# Mutating an antibody Fv against Rickettsia felis ribonuclease 3

Target, the RNase III domain: FEKLEKLLGYSFKNKELLIEALSHPSLRQHHEYKDDKDYERLEFLGDAVLNLVVTEILFKNFANYNEGNLAKIRSYLVCKETICVVGTKLTLKDYIIMTHGEEVAGGRDNPNNIENATEALIAAIYLDSN

Starting Fv: VH: QVQLQESGPGLVKPSETLSLTCTVSGFSVSRYDWHWVRQAPGKGLEWLGVIASDGNTDYNTPFTSRLTISVDTSKNQFSLKLSSVTAADTAVYYCARESWRVLDHWGQGTLVTVSS VL: EIVLTQSPDFQSVTPKEKVTITCRASQSVTFILHWYQQKPDQSPKLLIKHAAILASGIPSRFSGSGSGTDFTLTINSLEAEDAATYYCQQNRNYPITFGQGTKLEIK

Predicted structure:
Amino acid sequence: FEKLEKLLGYSFKNKELLIEALSHPSLRQHHEYKDDKDYERLEFLGDAVLNLVVTEILFKNFANYNEGNLAKIRSYLVCKETICVVGTKLTLKDYIIMTHGEEVAGGRDNPNNIENATEALIAAIYLDSN
Amino acid sequence: QVQLQESGPGLVKPSETLSLTCTVSGFSVSRYDWHWVRQAPGKGLEWLGVIASDGNTDYNTPFTSRLTISVDTSKNQFSLKLSSVTAADTAVYYCARESWRVLDHWGQGTLVTVSS
Amino acid sequence: EIVLTQSPDFQSVTPKEKVTITCRASQSVTFILHWYQQKPDQSPKLLIKHAAILASGIPSRFSGSGSGTDFTLTINSLEAEDAATYYCQQNRNYPITFGQGTKLEIK
């Protein structure tokens, strides 16, 4: 984990959160317990965390901008394309866990998987850091 | 709980086919990826191949011409056939379950000796 | 094929000492690297999954670390029951490969 944690600038206390954030939904093909979680629930939380954090930063640092301008900037900062660029710079495609079948089908190069894992990772950092 | 148990003849003659069955209990054989791994006496672990939940197989390169892995969902079993065996195929054979890219459950192993 | 090289091949260790076993991969496996313990006449037992996650029921004296090509299994206070052969294994790429094993004995 050290290489990825160094790129993130964050070291996880609970490594299982990091694994969960990197776990593609293809892995759910087996019957399972709550212990084996893919990233979809973390992705859901991560969308909210990202929007909150970005909104707070914009509010504090651009006090002379109106709500309409702040909303435009926020929309650009949290769009799928921007998130995918961030995930690509973190080399997340190499770290996503998926089935061999999903990998052969091109899952590592799918921008949606990179974007979703990036949002899940944001949630994992949020939960681990409190 | 998932439990795996290998079964089959412990003695096979050279040039014949080694045939083993892994009986799975506690979960459906159609749900996971299932592996065969062997270990020659006093040696390390050697991966033979896998049958995925979708029925696709992948075999280690030295075995591609001799190895067949198959599944029988009605008996909740998967099987190994290794043809044209020699003394070099004498080993303990293990079946194993893959989940999340991990071989997390292993059978107890069965020794197969190839001898005249 | 990804070759896994363990070090050392063999180690004789005094109880309660710290033991470190290394595994080096010939190319990156990210963190899809697992550790197994095998006692004589037994099947392999999962100890550490995904480089650093302790498997269910495994004592906390065992830990794993590393990513990419360099990985470490640590036993912080060796107990007599830890005498066994230890294997690393990657499942990043087919074929699945194992390290050659590290045998630990008690002095």
């Amino acid at each position: 984990f050290e290489k990825l944690e160094k790129l993130l600038g964050y070291s996880f206390k609970n490594k299982e959160l990091l694994i969960e954030a990197l776990s593609h939904p293809s892995l759910r093909q087996h019957h399972e317990y709550k212990d084996d979680k893919d990233y979809e629930r973390l992705e859901f939380l991560g969308d909210a965390v990202l929007n909150l954090v970005v909104t707070e930063i914009l509010f504090k640092n651009f006090a002379n901008y109106n709500e309409g301008n702040l909303a435009k900037i926020r929309s650009y900062l949290v769009c799928k394309e921007t998130i995918c660029v961030v995930g690509t710079k973190l080399t997340l495609k190499d770290y996503i866990i998926m089935t061999h079948g999903e990998e052969v089908a091109g899952g590592r190069d799918n921008p949606n998987n990179i974007e979703n894992a990036t949002e899940a990772l944001i949630a994992a950092i949020y939960l681990d850091s409190n | 709980q998932v439990q795996l148990q290998e079964s089959g003849p412990g003695l096979v003659k050279p040039s014949e086919t080694l045939s083993l069955t892994c009986t799975v209990s506690g979960f459906s054989v159609s749900r996971y990826d299932w592996h065969w791994v062997r270990q020659a006496p006093g040696k390390g672990l050697e991966w033979l191949g896998v049958i995925a939940s979708d029925g696709n197989t992948d075999y280690n390169t030295p075995f591609t011409s001799r190895l067949t892995i198959s599944v029988d969902t009605s008996k909740n079993q998967f099987s190994l056939k290794l043809s044209s065996v020699t003394a070099a195929d004498t080993a303990v054979y293990y079946c194993a379950r893959e989940s999340w890219r991990v071989l997390d459950h292993w059978g107890q192993g069965t020794l197969v000796t190839v001898s005249s | 094929e990804i070759v896994l090289t363990q070090s050392p091949d063999f180690q004789s260790v005094t109880p309660k000492e710290k033991v470190t076993i290394t595994c080096r991969a010939s190319q990156s496996v990210t963190f899809i690297l697992h550790w197994y313990q095998q006692k004589p006449d037994q099947s392999p037992k999962l100890l550490i999954k995904h480089a650093a996650i302790l498997a269910s029921g495994i004592p906390s004296r065992f830990s794993g670390s590393g990513s990419g090509t360099d990985f470490t299994l640590t036993i912080n206070s060796l107990e007599a029951e830890d005498a066994a052969t230890y294997y690393c294994q990657q499942n990043r790429n087919y074929p699945i490969t194992f390290g050659q094993g590290t045998k630990l004995e008690i002095k």

Antibody residues carry HC (heavy chain) or LC (light chain), and residues without a chain label belong to the target. Numbering is sequential along each chain. Every structure and binding effect described here was computed, and none was measured.

The LC covered a largely hydrophobic target patch made of F1, I19, L22, Y95 and I97. The HC reached S23, L27 and the polar loop running from Q29 to K37. Both chains met at the helix bearing H100, E103 and R108. Each mutant was compared with its parent, the best design at that point.

## Mutant 1: LC F31P

LC F31, in CDR-L1, lay against all five residues of the hydrophobic patch. Proline there was predicted to be damaging. It kept F1, Y95 and I97 but lost I19 and L22, probably because its small ring could not span the patch.

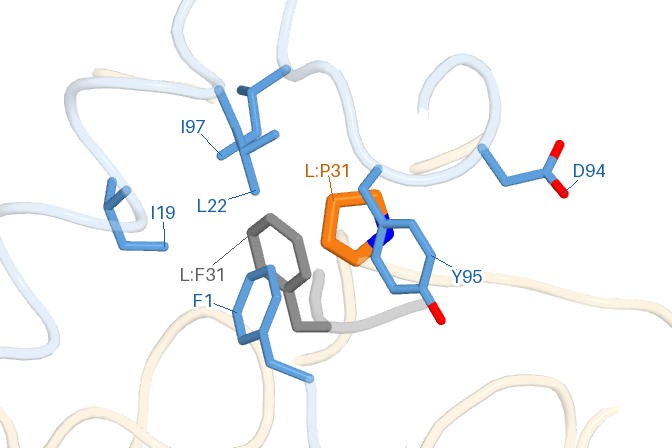
LC F31P beside F1, I19, L22, Y95 and I97, with the old side chain gray, the new one orange and target residues blue. Throughout, dashed lines are the polar contacts of just the one model drawn; only those that persist from model to model count as bonds in the text.

## Mutant 2: HC S99T and LC Y94H

HC S99 in CDR-H3 only grazed D36, while LC Y94 in CDR-L3 rested on H100. The pair was predicted to be tolerated, with no gain, and was not kept. Threonine just brushed H31 and histidine still met H100, so both positions played much the same roles as before.

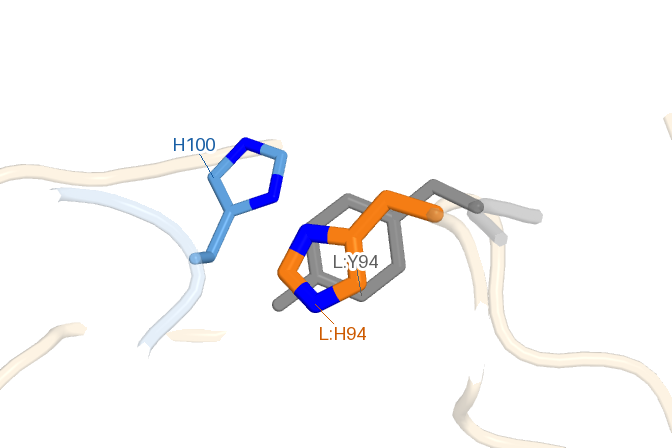
LC Y94H next to target H100.

## Mutant 3: HC W100M

HC W100, in CDR-H3, hydrogen-bonded to S23 and contacted L27, D36 and K37. Methionine came out as neutral in the prediction, and the parent stayed. It made only glancing contact with I19, S23, L27 and H31. A new salt bridge from HC R31 to E32 may have compensated, but the contacts did not clearly explain the tolerance.

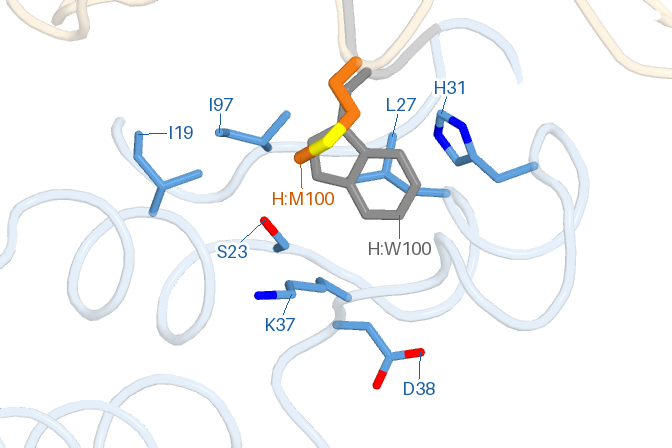
HC W100M among target I19, S23, L27, H31 and K37.

## Mutant 4: HC S99R

Arginine replaced the serine that had scarcely reached D36. This was predicted to be slightly advantageous, and the mutant became the parent. HC R99 formed a salt bridge with D36, suggesting that length and positive charge supplied what serine and threonine could not.

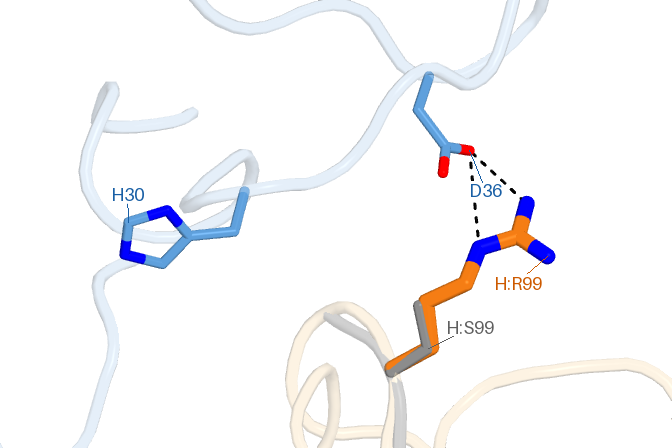
HC S99R with target H30 and D36.

## Mutant 5: HC W100D and LC Y94K

In the new parent, HC W100 touched R28 as well as its earlier partners, and LC Y94 still lay on H100. Introducing both charges was predicted to be damaging. Aspartate bridged to R28 but gave up the tryptophan's packing and hydrogen bond, and lysine hardly met H100. One ion pair probably could not repay those losses.

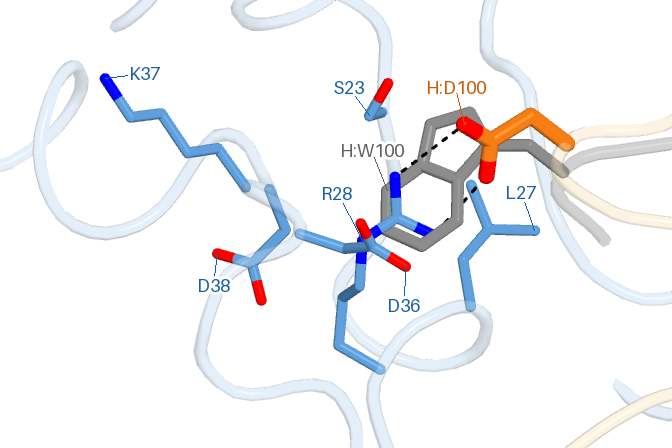
HC W100D near target S23, L27, R28 and D36.

## Mutant 6: LC H50Y and LC Y94L

LC H50 in CDR-L2 contacted I19, and LC Y94 contacted H100. Predicted binding was essentially unchanged, so the parent stood. LC Y50 added F1 and I97 to its I19 contact, and leucine held on to H100. The wider coverage brought no net benefit, for reasons the contacts left unclear.

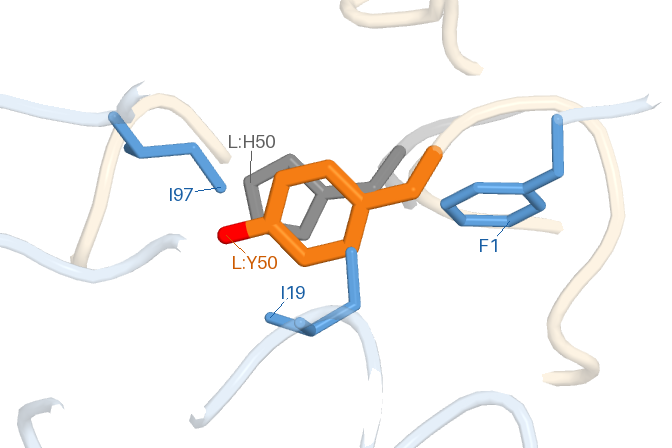
LC H50Y with target F1, I19 and I97.

## Mutant 7: LC T30S and LC F31V

LC T30 sat against D94 and Y95, next to LC F31 on the hydrophobic patch. Shrinking both was damaging to computed binding. Serine hydrogen-bonded to the D94 backbone, while valine reached only F1 and Y95. As with proline, reduced coverage of the patch was a likely cause, although the two mutations were not separated.

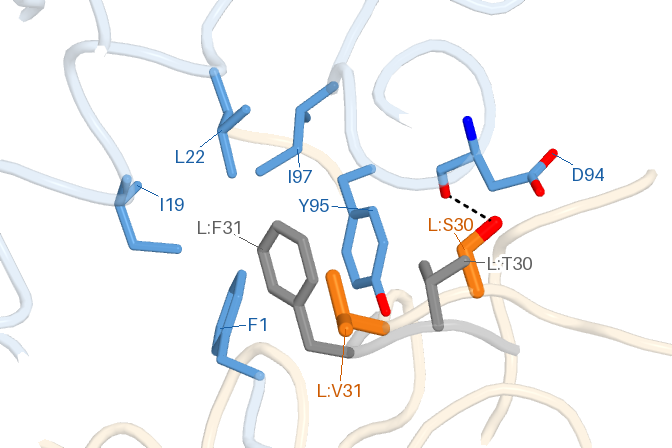
LC T30S and LC F31V beside target F1, I19, L22, D94, Y95 and I97.

## Mutant 8: HC W100V and LC H50K

These mutations replaced the tryptophan lying across S23, L27, R28, D36 and K37, and the histidine on I19. The prediction rated them slightly damaging. Valine retained only D36, whereas lysine still lay against I19. The smaller CDR-H3 footprint or the new charge beside a nonpolar surface may have been responsible.

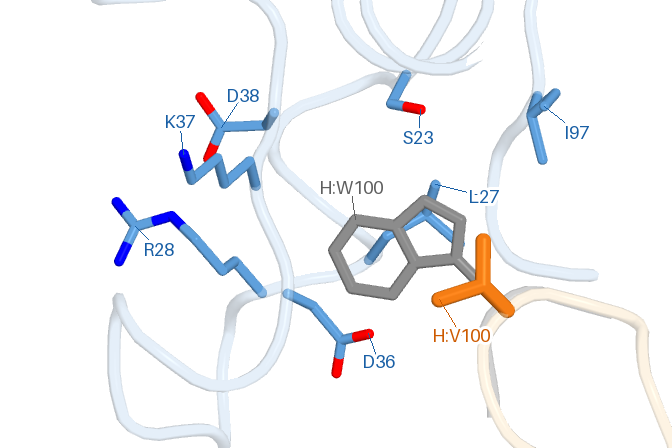
HC W100V among target S23, L27, R28, D36 and K37.

## Mutant 9: HC A52L

HC A52, in CDR-H2, had no consistent contact with the target. Leucine was predicted to be tolerated without benefit, leaving the parent in place. It reached H100, but that extra contact apparently counted for little in this background.

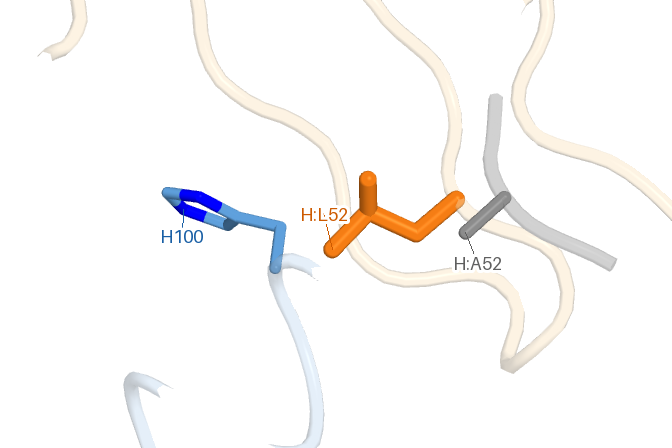
HC A52L and target H100.

## Mutant 10: LC R92W

LC R92 in CDR-L3 formed a salt bridge with E103 and a hydrogen bond to the D94 backbone, despite sitting near the positive R108. Tryptophan was predicted to be severely damaging. It leaned on R108 but lost both polar interactions, and LC T30 lost its packing on D94 and Y95. The arginine's bonds seemingly outweighed any repulsion from R108.

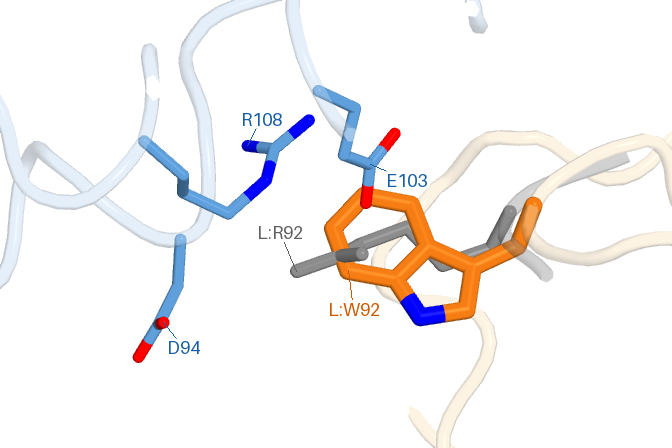
LC R92W with target D94, E103 and R108.

## Mutant 11: HC W100Q and HC R101F

While HC W100 engaged the surface around S23 and L27, HC R101 hydrogen-bonded to the M98 backbone, lay against H100 and paired with E103. Replacing both was highly damaging in the prediction. No reliable binding pose emerged, so new contacts could not be assigned. Removing two adjacent CDR-H3 anchors was a plausible cause.

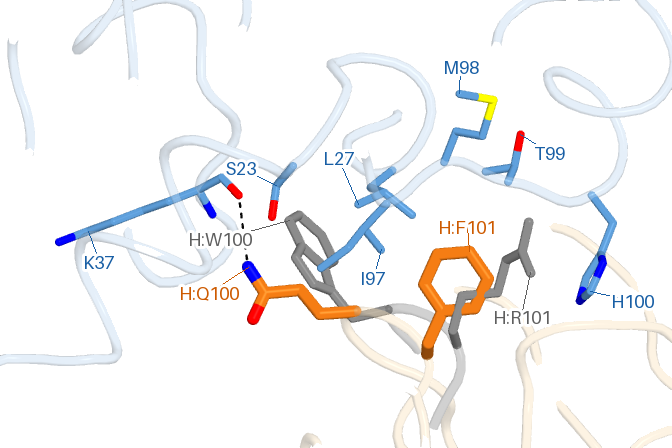
HC W100Q and HC R101F with target S23, L27, M98 and H100.

## Mutant 12: HC D58Y and LC Y94L

HC D58 in CDR-H2 had no stable target partner, and LC Y94 rested on H100. Together the mutations were predicted to be advantageous, and both passed into the parent. Both new side chains packed against H100, and HC E98 gained a hydrogen bond to it. Better enclosure of this histidine probably helped. LC Y94L had earlier belonged to a neutral pair, which hinted at a role for HC Y58 without isolating it.

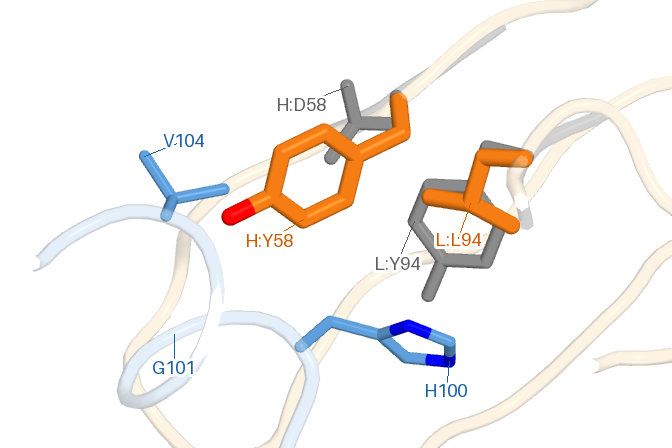
HC D58Y and LC Y94L near target H100, G101 and V104.

## Mutant 13: HC A52L and LC I96L

Neither HC A52 nor LC I96, in CDR-L3, made lasting contact with the target. The combination was advantageous for modelled binding and became the parent. HC L52 again met H100, LC N91 gained a hydrogen bond to that histidine, and LC L96 still had no steady contact. Because HC A52L alone had been neutral, the gain may have depended on the remodelled surroundings of H100, an indirect effect of LC L96, or both.

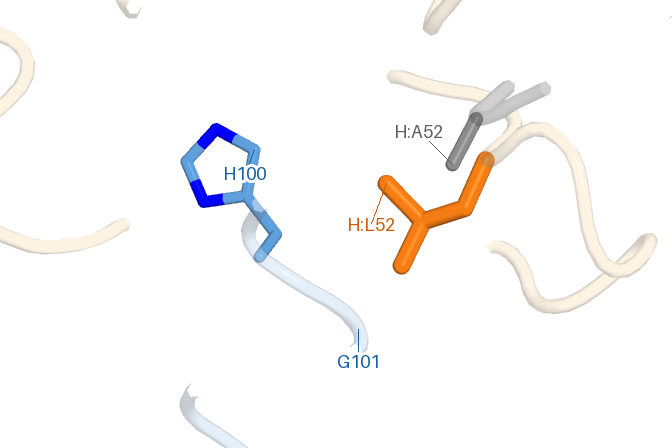
HC A52L beside target H100 and G101.

## Mutant 14: HC W100E and LC F31P

HC W100 now touched S23, L27, D36 and I97, and LC F31 still spanned its patch. Exchanging both aromatics was predicted to be strongly damaging. Glutamate kept L27 but sat near the negative D36, proline again lost I19 and L22, and the bridge from LC R92 to E103 disappeared. Charge repulsion likely compounded the lost packing.

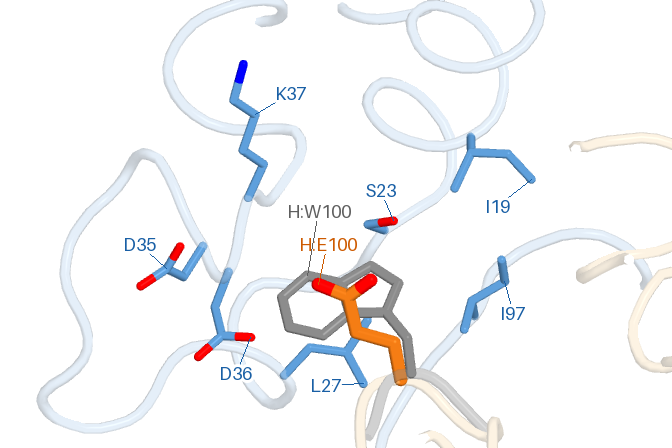
HC W100E among target S23, L27, D36 and I97.

## Mutant 15: HC G26A and LC I53R

HC G26 in CDR-H1 had no regular target contact, whereas LC I53 in CDR-L2 touched F1, K15, E16 and I19. The prediction showed a tolerated pair with no advantage, and it was dropped. Alanine added no contact, and arginine kept I19 while bridging to E16, perhaps an even trade of packing for charge pairing.

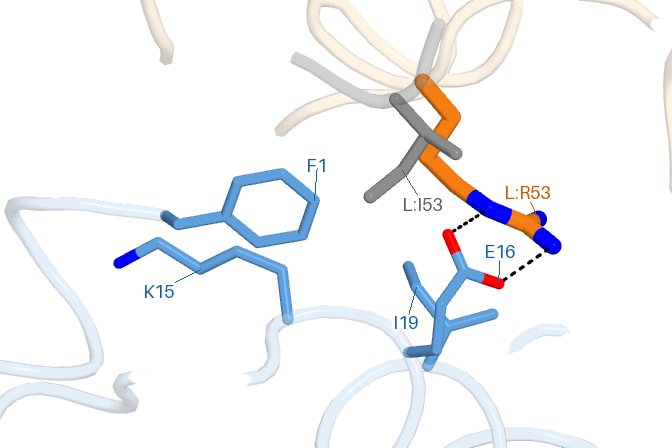
LC I53R with target F1, K15, E16 and I19.

## Mutant 16: LC R92Y and LC L94Q

LC R92 engaged D94, E103 and R108, and LC L94 lay on H100. This pair was predicted to be damaging. Tyrosine preserved the D94 backbone bond but not the E103 salt bridge, glutamine only skimmed H100, and LC N91 lost its hydrogen bond. The missing bridge echoed LC R92W, though looser contact with H100 could also have contributed.

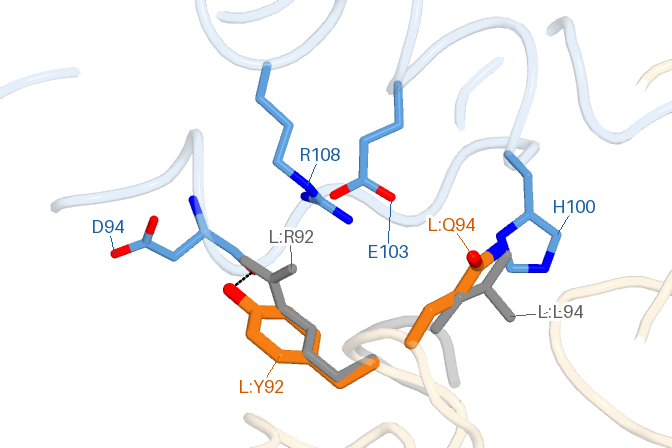
LC R92Y and LC L94Q near target D94, H100, E103 and R108.

## The final design

Mutant 13 was the best overall, and its predicted binding was far better than that of the starting Fv. It carried HC A52L, HC D58Y, HC S99R, LC Y94L and LC I96L. Its interface was modelled with confidence, although HC Y58 no longer appeared among the steady contacts.

Final Fv: VH: QVQLQESGPGLVKPSETLSLTCTVSGFSVSRYDWHWVRQAPGKGLEWLGVILSDGNTYYNTPFTSRLTISVDTSKNQFSLKLSSVTAADTAVYYCARERWRVLDHWGQGTLVTVSS VL: EIVLTQSPDFQSVTPKEKVTITCRASQSVTFILHWYQQKPDQSPKLLIKHAAILASGIPSRFSGSGSGTDFTLTINSLEAEDAATYYCQQNRNLPLTFGQGTKLEIK

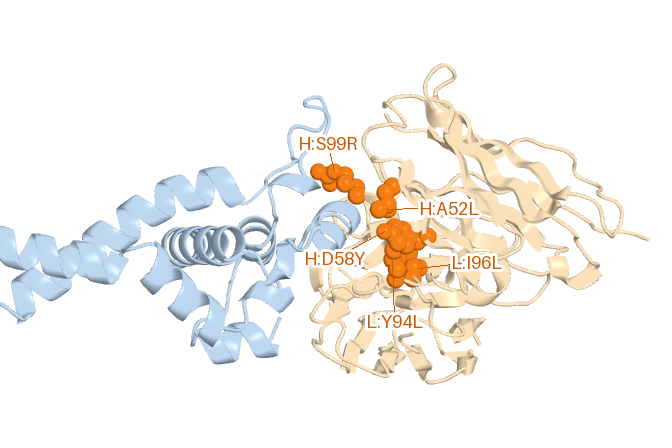
The final complex, with the target pale blue, the Fv pale orange and the mutated side chains as orange spheres.

## What this target wanted from a binder

The predictions favored positive side chains facing the target's acids: arginine at LC 92 for E103 and, more modestly, at HC 99 for D36. HC R101 also paired with E103 and looked worth keeping, though it was never mutated alone.

They also favored phenylalanine at LC 31 across the hydrophobic patch, and a large nonpolar residue, tryptophan or methionine, at HC 100. Around H100, the preferred arrangement combined leucines at HC 52 and LC 94 with hydrogen bonds from HC E98 and LC N91, in a background containing HC Y58 and LC L96. LC 50 and LC 53 accepted tyrosine and arginine, respectively, without net gain.

The changes to avoid, by these predictions, were aromatics at LC 92, smaller residues at LC 31, small or polar residues at HC 100, and lysine or glutamine at LC 94. Much of that evidence came from paired mutations; only LC F31P and LC R92W were predicted to be damaging on their own.